# Mutating an antibody Fv against ThiS

The starting design is an antibody Fv, a heavy and a light variable domain, aimed at the thiamine biosynthesis protein ThiS from an unclassified Rheinheimera. It has no reliably predicted position on the target, so its contacts are unknown. All structures and outcomes here are computed, and none has been checked by experiment.

Target sequence: MHGHQIIELTVNQQPFVIEAKATVAALLTAWSGEPDGQLKVAVALNQQVLPRKKWSTQQLQHQDELLIFNLVAGG

Starting design: VH: EVQLVESGGGLVQPGGSLRLSCAASEFTISEYMMSWVRQAPGKGLEWVSVISVDDLTAYADSVKGRFTISRDSSKNTLYLQMNSLRAEDTAVYYCARLGLQMSYAYWGQGTLVTVSS VL: DIQMTQPPSPLFASVGDRVTITCRASQSIGKFLAWYQQKPGKAPKLLIYKASTLQSGVPSRFSGSGSETEFTLTISSLQPDDFATYYCQQVYLPHATFGQGTKVEIK

Predicted structure:
């Protein structure tokens, strides 16, 4: 990892790579394959709950820890 | 310091309704995910419902369509509205605050719901 | 749904014993597993989260290990206060299912 163009972080304790300065919204879209607006999930970044209203502005950093909890009842 | 106190349990006939309350102190209830967990007498723990900070909800299949989780931030209180109650809903109902690690670090002492004719 | 399986209760043990309680998930849950202790008439108490991280205030004789589908709670030297029922819980999905519990009873 070279840090300035690509960052590595974890999503649900699994390694994930993404472009530097990507937002949480961008990560959620890449991770799920769906627009983040259709996701029924709760998100925590570095042990802080992140409300949906902050997903499009919160940038990710190298070695961040992201936890995504699917809240769809049928699952 | 952090405290959760459930109330609203009691004896109810099948088909009846109850609303459980969980009063929170020393933290703001809207800032945390909250859950209800029940335990039938002599049985294990059963997850019932969860509400996210964005008010997204999820329910166990056994209660879906009959129970509704909600909260009132002005009263710092979590609720469980239970309709169409059945004998198998008899249990002690706990509220719990989810930690950031998805674990349940804080629990109330529970309130007993008995569904019997 | 993810099924959490604990061996049947009770598990008989004596003070001073090393006690091992297992928990198996029906599918991989990474390290999204918690352990709870419960005594009669009391709410559950969190012992371990993220499979192996000790909750603050929990004695160091408790430890957790495992990942994916197989998990273990270990009490290195059983104390009188440790006779209780132990539950594992997956927190990987919103249906945060519990194991059936393993009751540790005096031998």
């Amino acid at each position: 990892m070279h840090g300035h163009q690509i960052i590595e972080l974890t999503v649900n304790q699994q390694p994930f790579v993404i472009e530097a300065k990507a937002t949480v919204a961008a990560l959620l879209t890449a991770w799920s394959g769906e627009p983040d607006g259709q996701l029924k999930v709760a998100v925590a970044l570095n042990q802080q709950v992140l409300p949906r209203k902050k997903w499009s502005t919160q940038q990710l950093q190298h070695q961040d820890e992201l936890l995504i909890f699917n809240l769809v009842a049928g699952g | 310091e952090v405290q959760l106190v459930e109330s609203g349990g009691g004896l109810v006939q099948p088909g009846g309704s109850l609303r459980l309350s969980c009063a929170a102190s020393e933290f703001t209830i809207s800032e945390y995910m909250m859950s209800w967990v029940r335990q039938a007498p002599g049985k294990g723990l059963e997850w019932v419902s969860v509400i996210s900070v964005d008010d997204l909800t999820a329910y166990a299949d056994s209660v879906k369509g009959r129970f509704t989780i909600s909260r009132d931030s002005s009263k710092n209180t979590l609720y469980l509205q239970m309709n169409s109650l059945r004998a198998e809903d008899t249990a002690v109902y706990y509220c719990a605050r989810l930690g950031l690690q998805m674990s349940y670090a804080y629990w109330g002492q529970g309130t007993l719901v008995t569904v019997s004719s | 749904d993810i099924q959490m399986t604990q061996p049947p209760s009770p598990l008989f043990a004596s003070v001073g014993d090393r006690v091992t309680i297992t928990c198996r998930a029906s599918q991989s849950i990474g390290k999204f597993l918690a352990w709870y202790q419960q005594k009669p008439g009391k709410a559950p108490k969190l012992l371990i989260y993220k499979a192996s991280t000790l909750q603050s205030g929990v004695p160091s004789r408790f430890s957790g290990s495992g990942s994916e589908t197989e998990f273990t709670l270990t009490i290195s030297s059983l104390q009188p206060d440790d006779f209780a029922t132990y539950y594992c819980q997956q927190v990987y999905l919103p249906h945060a299912t519990f194991g059936q519990g393993t009751k540790v009873e005096i031998k």

Residues are numbered sequentially along each chain, and mutations are labelled heavy or light. Each candidate is built on the best design so far and compared with it.

## Heavy L56->V

Heavy L56, in CDR-H2, has no known partner, and valine shortens it. The predicted effect is that binding gets weaker. The candidate still has no settled pose to explain why, and leucine stays.

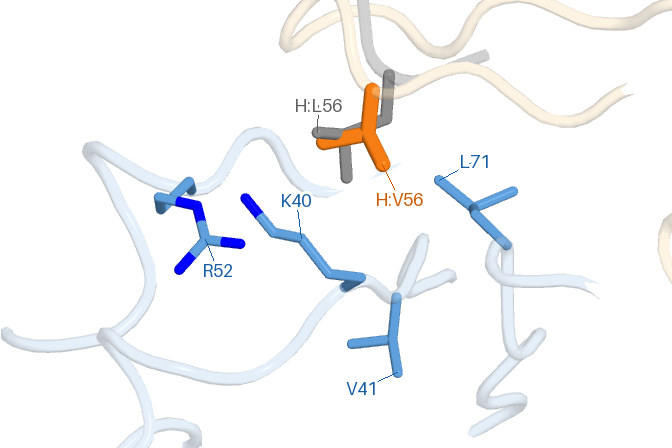
Heavy L56->V with target K40, V41, R52 and L71, showing the old side chain in gray, the new one in orange and the target's residues in blue. Each close-up shows one of several predicted models, with close polar atoms joined by dashes; the text goes by what most predictions agree on, which may be fewer bonds.

## Heavy L56->V and light F32->Q

The same valine is paired with a polar replacement for light F32 in CDR-L1. When both are introduced, predicted binding is weakened, and placement remains uncertain. Valine already loses alone, so this says little about glutamine.

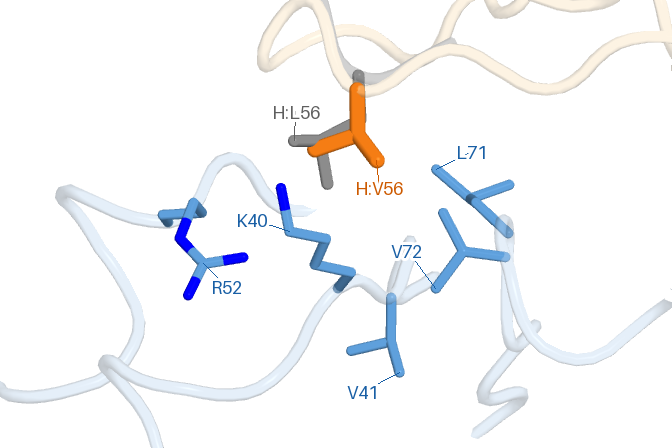
Heavy L56->V with target K40, V41, R52, L71 and V72.

## Heavy T57->K and heavy Q101->I

These mutations add a positive charge to CDR-H2 and remove an amide from CDR-H3. The candidate is expected to fall short of the starting design in binding. No dependable pose emerges, and neither mutation can be singled out.

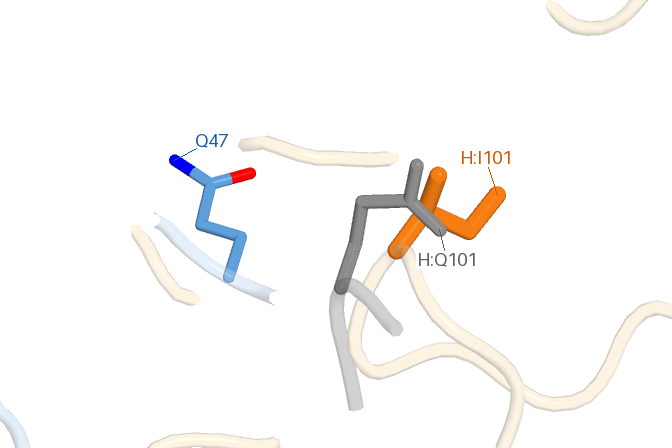
Heavy Q101->I with target Q47, the old binder laid onto the new pose.

## Heavy L56->I and heavy T57->Y

Neighbors in CDR-H2 change together, leucine to its isomer and threonine to a large aromatic. The predicted effect is that binding gets weaker. The interface stays unresolved, and both are discarded.

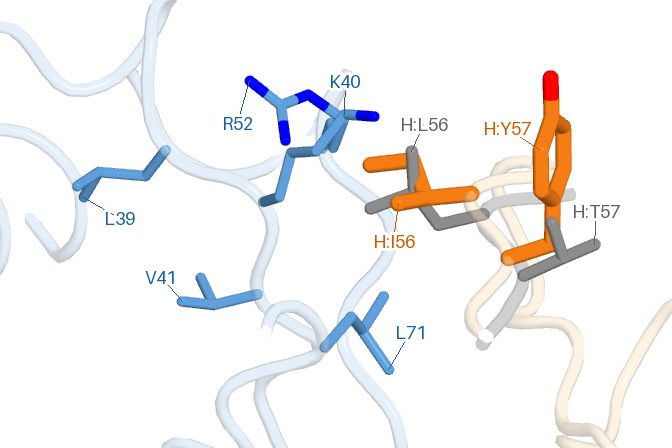
Heavy L56->I and T57->Y with target L39, K40, V41, R52 and L71.

## Heavy V53->Y and light H95->R

Both side chains grow, one in CDR-H2 and one in CDR-L3. With the pair introduced, modelled binding is weakened. There are again no trustworthy contacts to interpret.

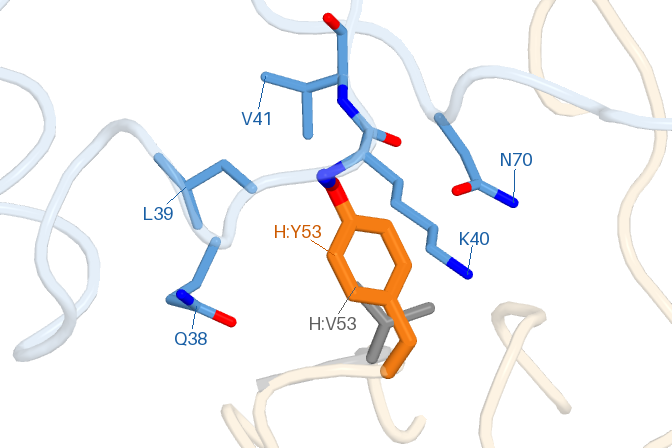
Heavy V53->Y with target Q38, L39, K40, V41 and N70, the old binder laid onto the new pose.

## Light K50->E

This mutation reverses a charge in CDR-L2, where lysine has no established contact. The candidate is expected to roughly equal the starting design in binding. Glutamate only grazes target Q13, probably too little to anchor the Fv, and lysine is retained.

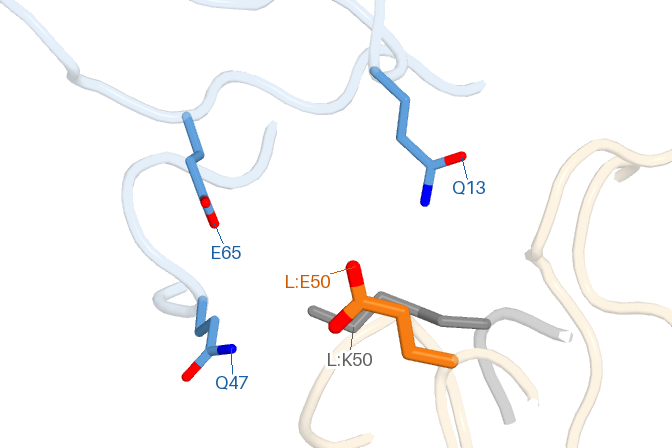
Light K50->E with target Q13, Q47 and E65.

## Light P94->Y

A bulky aromatic replaces the compact, rigid proline in CDR-L3. The computed effect is that binding gets weaker. Only one residue changes, so the loss belongs to this substitution, though the uncertain pose hides the reason.

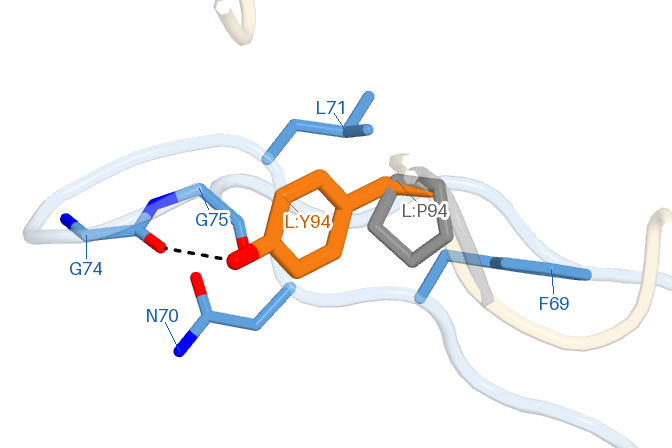
Light P94->Y with target F69, N70, L71, G74 and G75, the old binder laid onto the new pose.

## Light F32->Y

Tyrosine adds a hydroxyl to the ring of light F32, whose partners are unknown. Predicted binding is left essentially unchanged. The new ring lies against target Q13 and L67, and the residue hydrogen bonds to E65. Plausible contacts do not guarantee a better design, and phenylalanine stays.

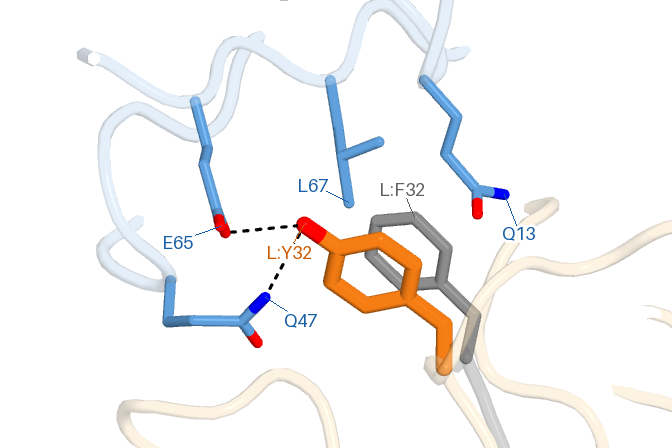
Light F32->Y with target Q13, Q47, E65 and L67, the old binder laid onto the new pose.

## Heavy V50->T and light P94->F

Heavy V50 in CDR-H2 becomes polar while light P94 becomes aromatic. This candidate is expected to fall short of the starting design in binding, and it finds no clear position. The result echoes tyrosine at light 94, although threonine may share the blame.

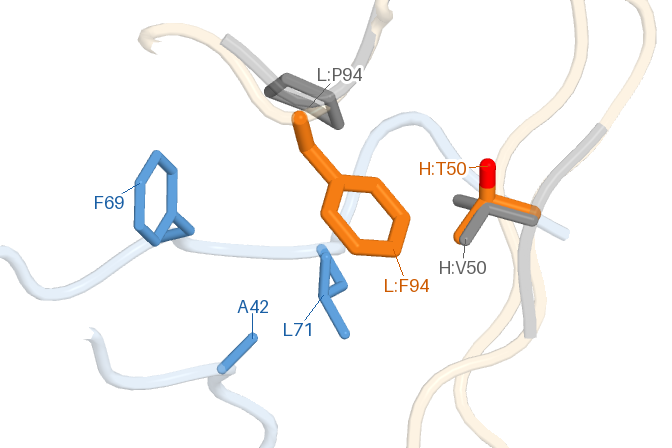
Light P94->F and heavy V50->T with target A42, F69 and L71, the old binder laid onto the new pose.

## Heavy Y59->V and heavy M102->W

CDR-H2 loses a ring and CDR-H3 gains one, at positions with no established contacts. The predicted effect is that binding gets much stronger, and this becomes the best design so far.

Heavy W102 rests on target A42, V43, A44, L67 and F69, a hydrophobic patch of strand residues. Small alanines plausibly leave room for the broad indole, while leucine and phenylalanine offer more nonpolar surface. Heavy V59 makes no consistent target contact. Tryptophan therefore looks like the main contributor, but the pair is not separated.

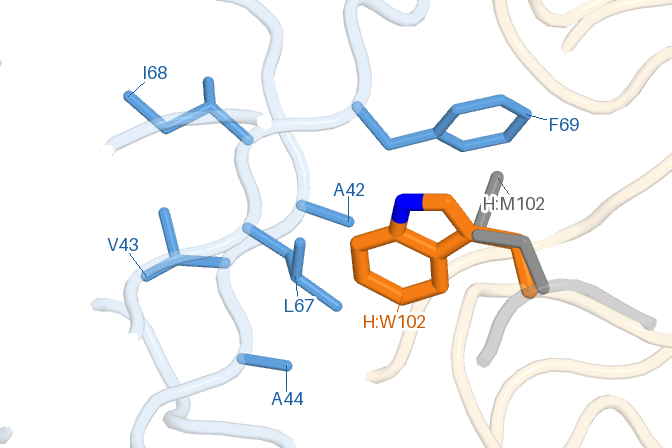
Heavy M102->W with target A42, V43, A44, L67, I68 and F69.

## Heavy L56->Y and light P94->I

Heavy L56 now touches target K40, V41 and L71, while light P94 sits against F69, N70 and L71. When both are enlarged, predicted binding is greatly weakened and the defined pose disappears. Extra bulk at either site may keep the Fv from seating, so both are dropped.

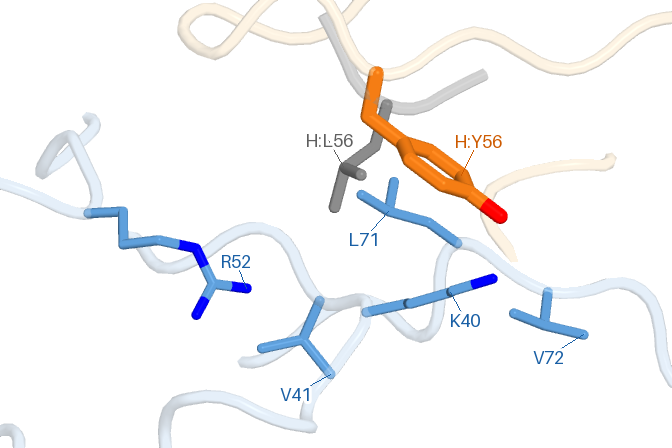
Heavy L56->Y with target K40, V41, R52, L71 and V72.

## Light F32->I and light P94->Q

Light F32 lies against target N12, Q13 and L67, and light P94 against F69, N70 and L71. Given these mutations, the candidate is expected to fall far short of the best design so far in binding.

Light I32 no longer reaches L67, light Q94 only brushes F69 and N70, and heavy Q101 loses its hydrogen bond to target E65. New contacts appear elsewhere: heavy T57 makes a backbone hydrogen bond to target K40, heavy A58 meets L71 and light V91 meets F69. The Fv seems to shift into a poorer fit.

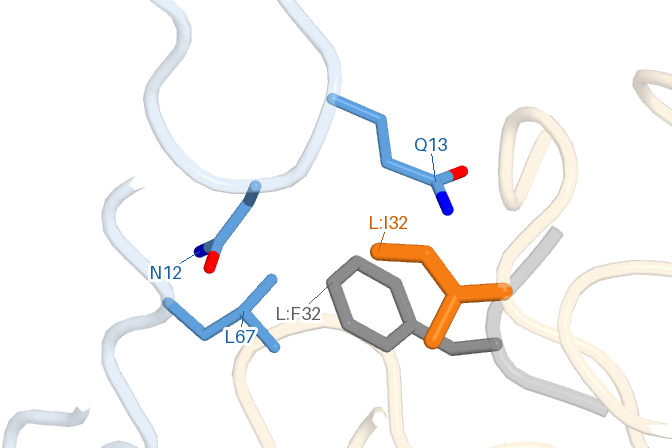
Light F32->I with target N12, Q13 and L67.

## Heavy L100->Q and heavy W102->F

In CDR-H3, L100 leans on target Q47 and W102 covers the hydrophobic patch. The modelled effect of replacing both is that binding gets much weaker.

Heavy Q100 hardly reaches Q47. Heavy F102 keeps target A44, L67 and F69 but loses A42 and V43, suggesting that the smaller ring cannot span the patch. Hydrogen bonds also vanish from heavy Q101 to target Q13 and E65, and from the light K31 backbone to Q13. Either mutation could contribute, and neither is kept.

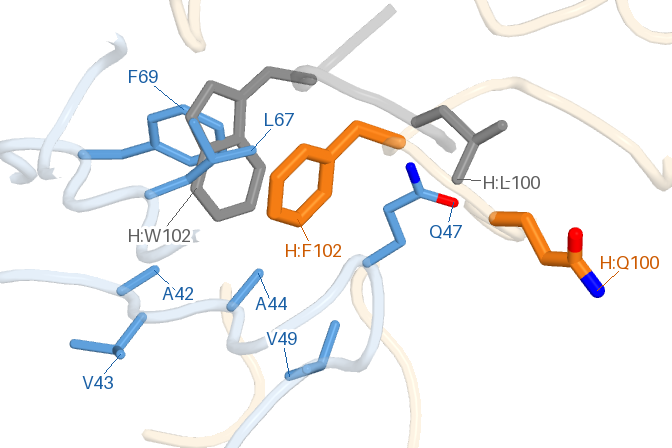
Heavy W102->F and L100->Q with target A42, V43, A44, Q47, V49, L67 and F69.

## Heavy M33->L and light P94->A

Heavy M33, in CDR-H1, touches target A42 and F69, and light P94 touches F69, N70 and L71. When leucine and alanine are introduced, predicted binding is improved, and both are carried forward.

Heavy L33 keeps those partners and adds target V49. Light A94 stays against F69 and L71 and forms a backbone-to-backbone hydrogen bond with N70, while heavy L98 gains contact with F69. Unlike proline, alanine has a backbone NH, and its small size may let the two chains approach closely. Either mutation, or both, could account for the gain.

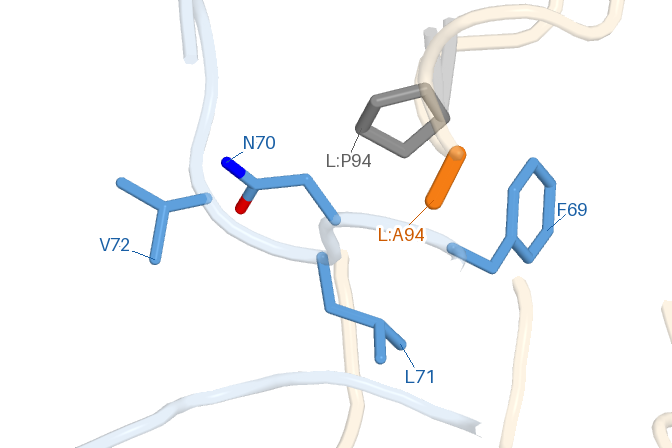
Light P94->A with target F69, N70, L71 and V72.

## Light L93->N

Light L93, in CDR-L3, only skims target F69, N70 and G74. Given asparagine here, the candidate is expected to surpass the best design so far in binding, and it takes over. Light N93 still just brushes F69 and N70, so the contacts do not explain the gain. A polar residue may simply suit a position that buries little against the target.

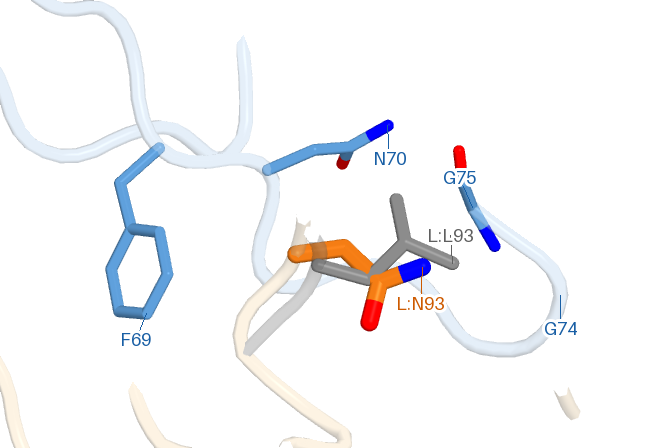
Light L93->N with target F69, N70, G74 and G75.

## Heavy W102->M and light A94->P

Both mutations restore starting residues. Heavy W102 spans the hydrophobic patch, and light A94 touches target F69 and L71 while bonding to the N70 backbone. The predicted effect is that binding gets much weaker, so both are rejected.

Heavy M102 reaches only F69. Light P94 sits against N70 and L71 without the hydrogen bond, and heavy L98 leaves F69, although heavy L56 gains L71. The lost coverage and bond probably explain the drop, but their shares are unknown.

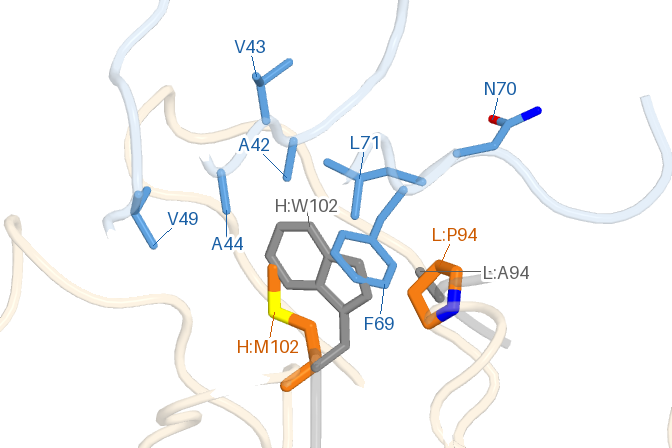
Heavy W102->M and light A94->P with target A42, V43, A44, V49, F69, N70 and L71.

## The resulting design

The best design overall carries heavy M33->L, Y59->V and M102->W with light L93->N and P94->A. It has a confidently modelled interface and is predicted to bind far better than the start.

Final sequence: VH: EVQLVESGGGLVQPGGSLRLSCAASEFTISEYLMSWVRQAPGKGLEWVSVISVDDLTAVADSVKGRFTISRDSSKNTLYLQMNSLRAEDTAVYYCARLGLQWSYAYWGQGTLVTVSS VL: DIQMTQPPSPLFASVGDRVTITCRASQSIGKFLAWYQQKPGKAPKLLIYKASTLQSGVPSRFSGSGSETEFTLTISSLQPDDFATYYCQQVYNAHATFGQGTKVEIK

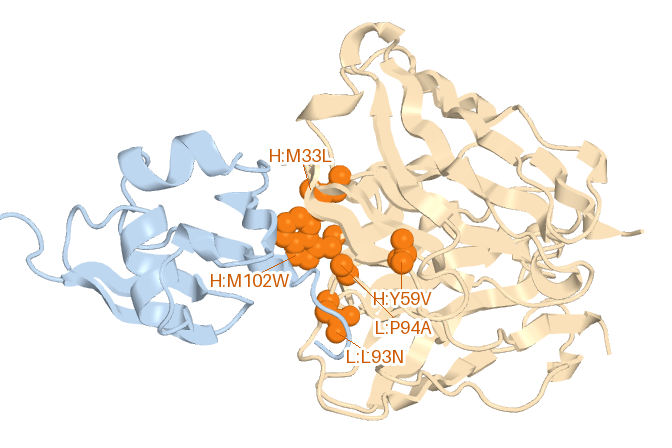
The whole final complex, with the target pale blue, the binder pale orange and side chains that differ from the start as orange spheres.

## What ThiS wants from a binder

The predictions favor broad hydrophobic coverage of the target strands at A42 to A44, L67 and F69. Tryptophan at heavy 102 supplies it, with leucines at heavy 33 and 98 also meeting F69. At light 94, they favor a small residue whose backbone can pair with target N70, next to a polar asparagine at light 93.

Polar partners hold the rim of the modelled interface. Heavy Q101 hydrogen bonds to target Q13 and E65, light K50 forms a salt bridge with E65, and heavy D54 bonds to the R52 backbone. These contacts are worth preserving, though none is shown to be essential and reversing light K50 was neutral in the starting design. The predictions also favor an aromatic at light 32, against target Q13 and L67, and leucine at heavy 56, against K40.

The changes to avoid are smaller side chains at heavy 102, larger ones at light 94, and valine, isoleucine or tyrosine at heavy 56. Most of these appear only in pairs, so the evidence against each alone is limited.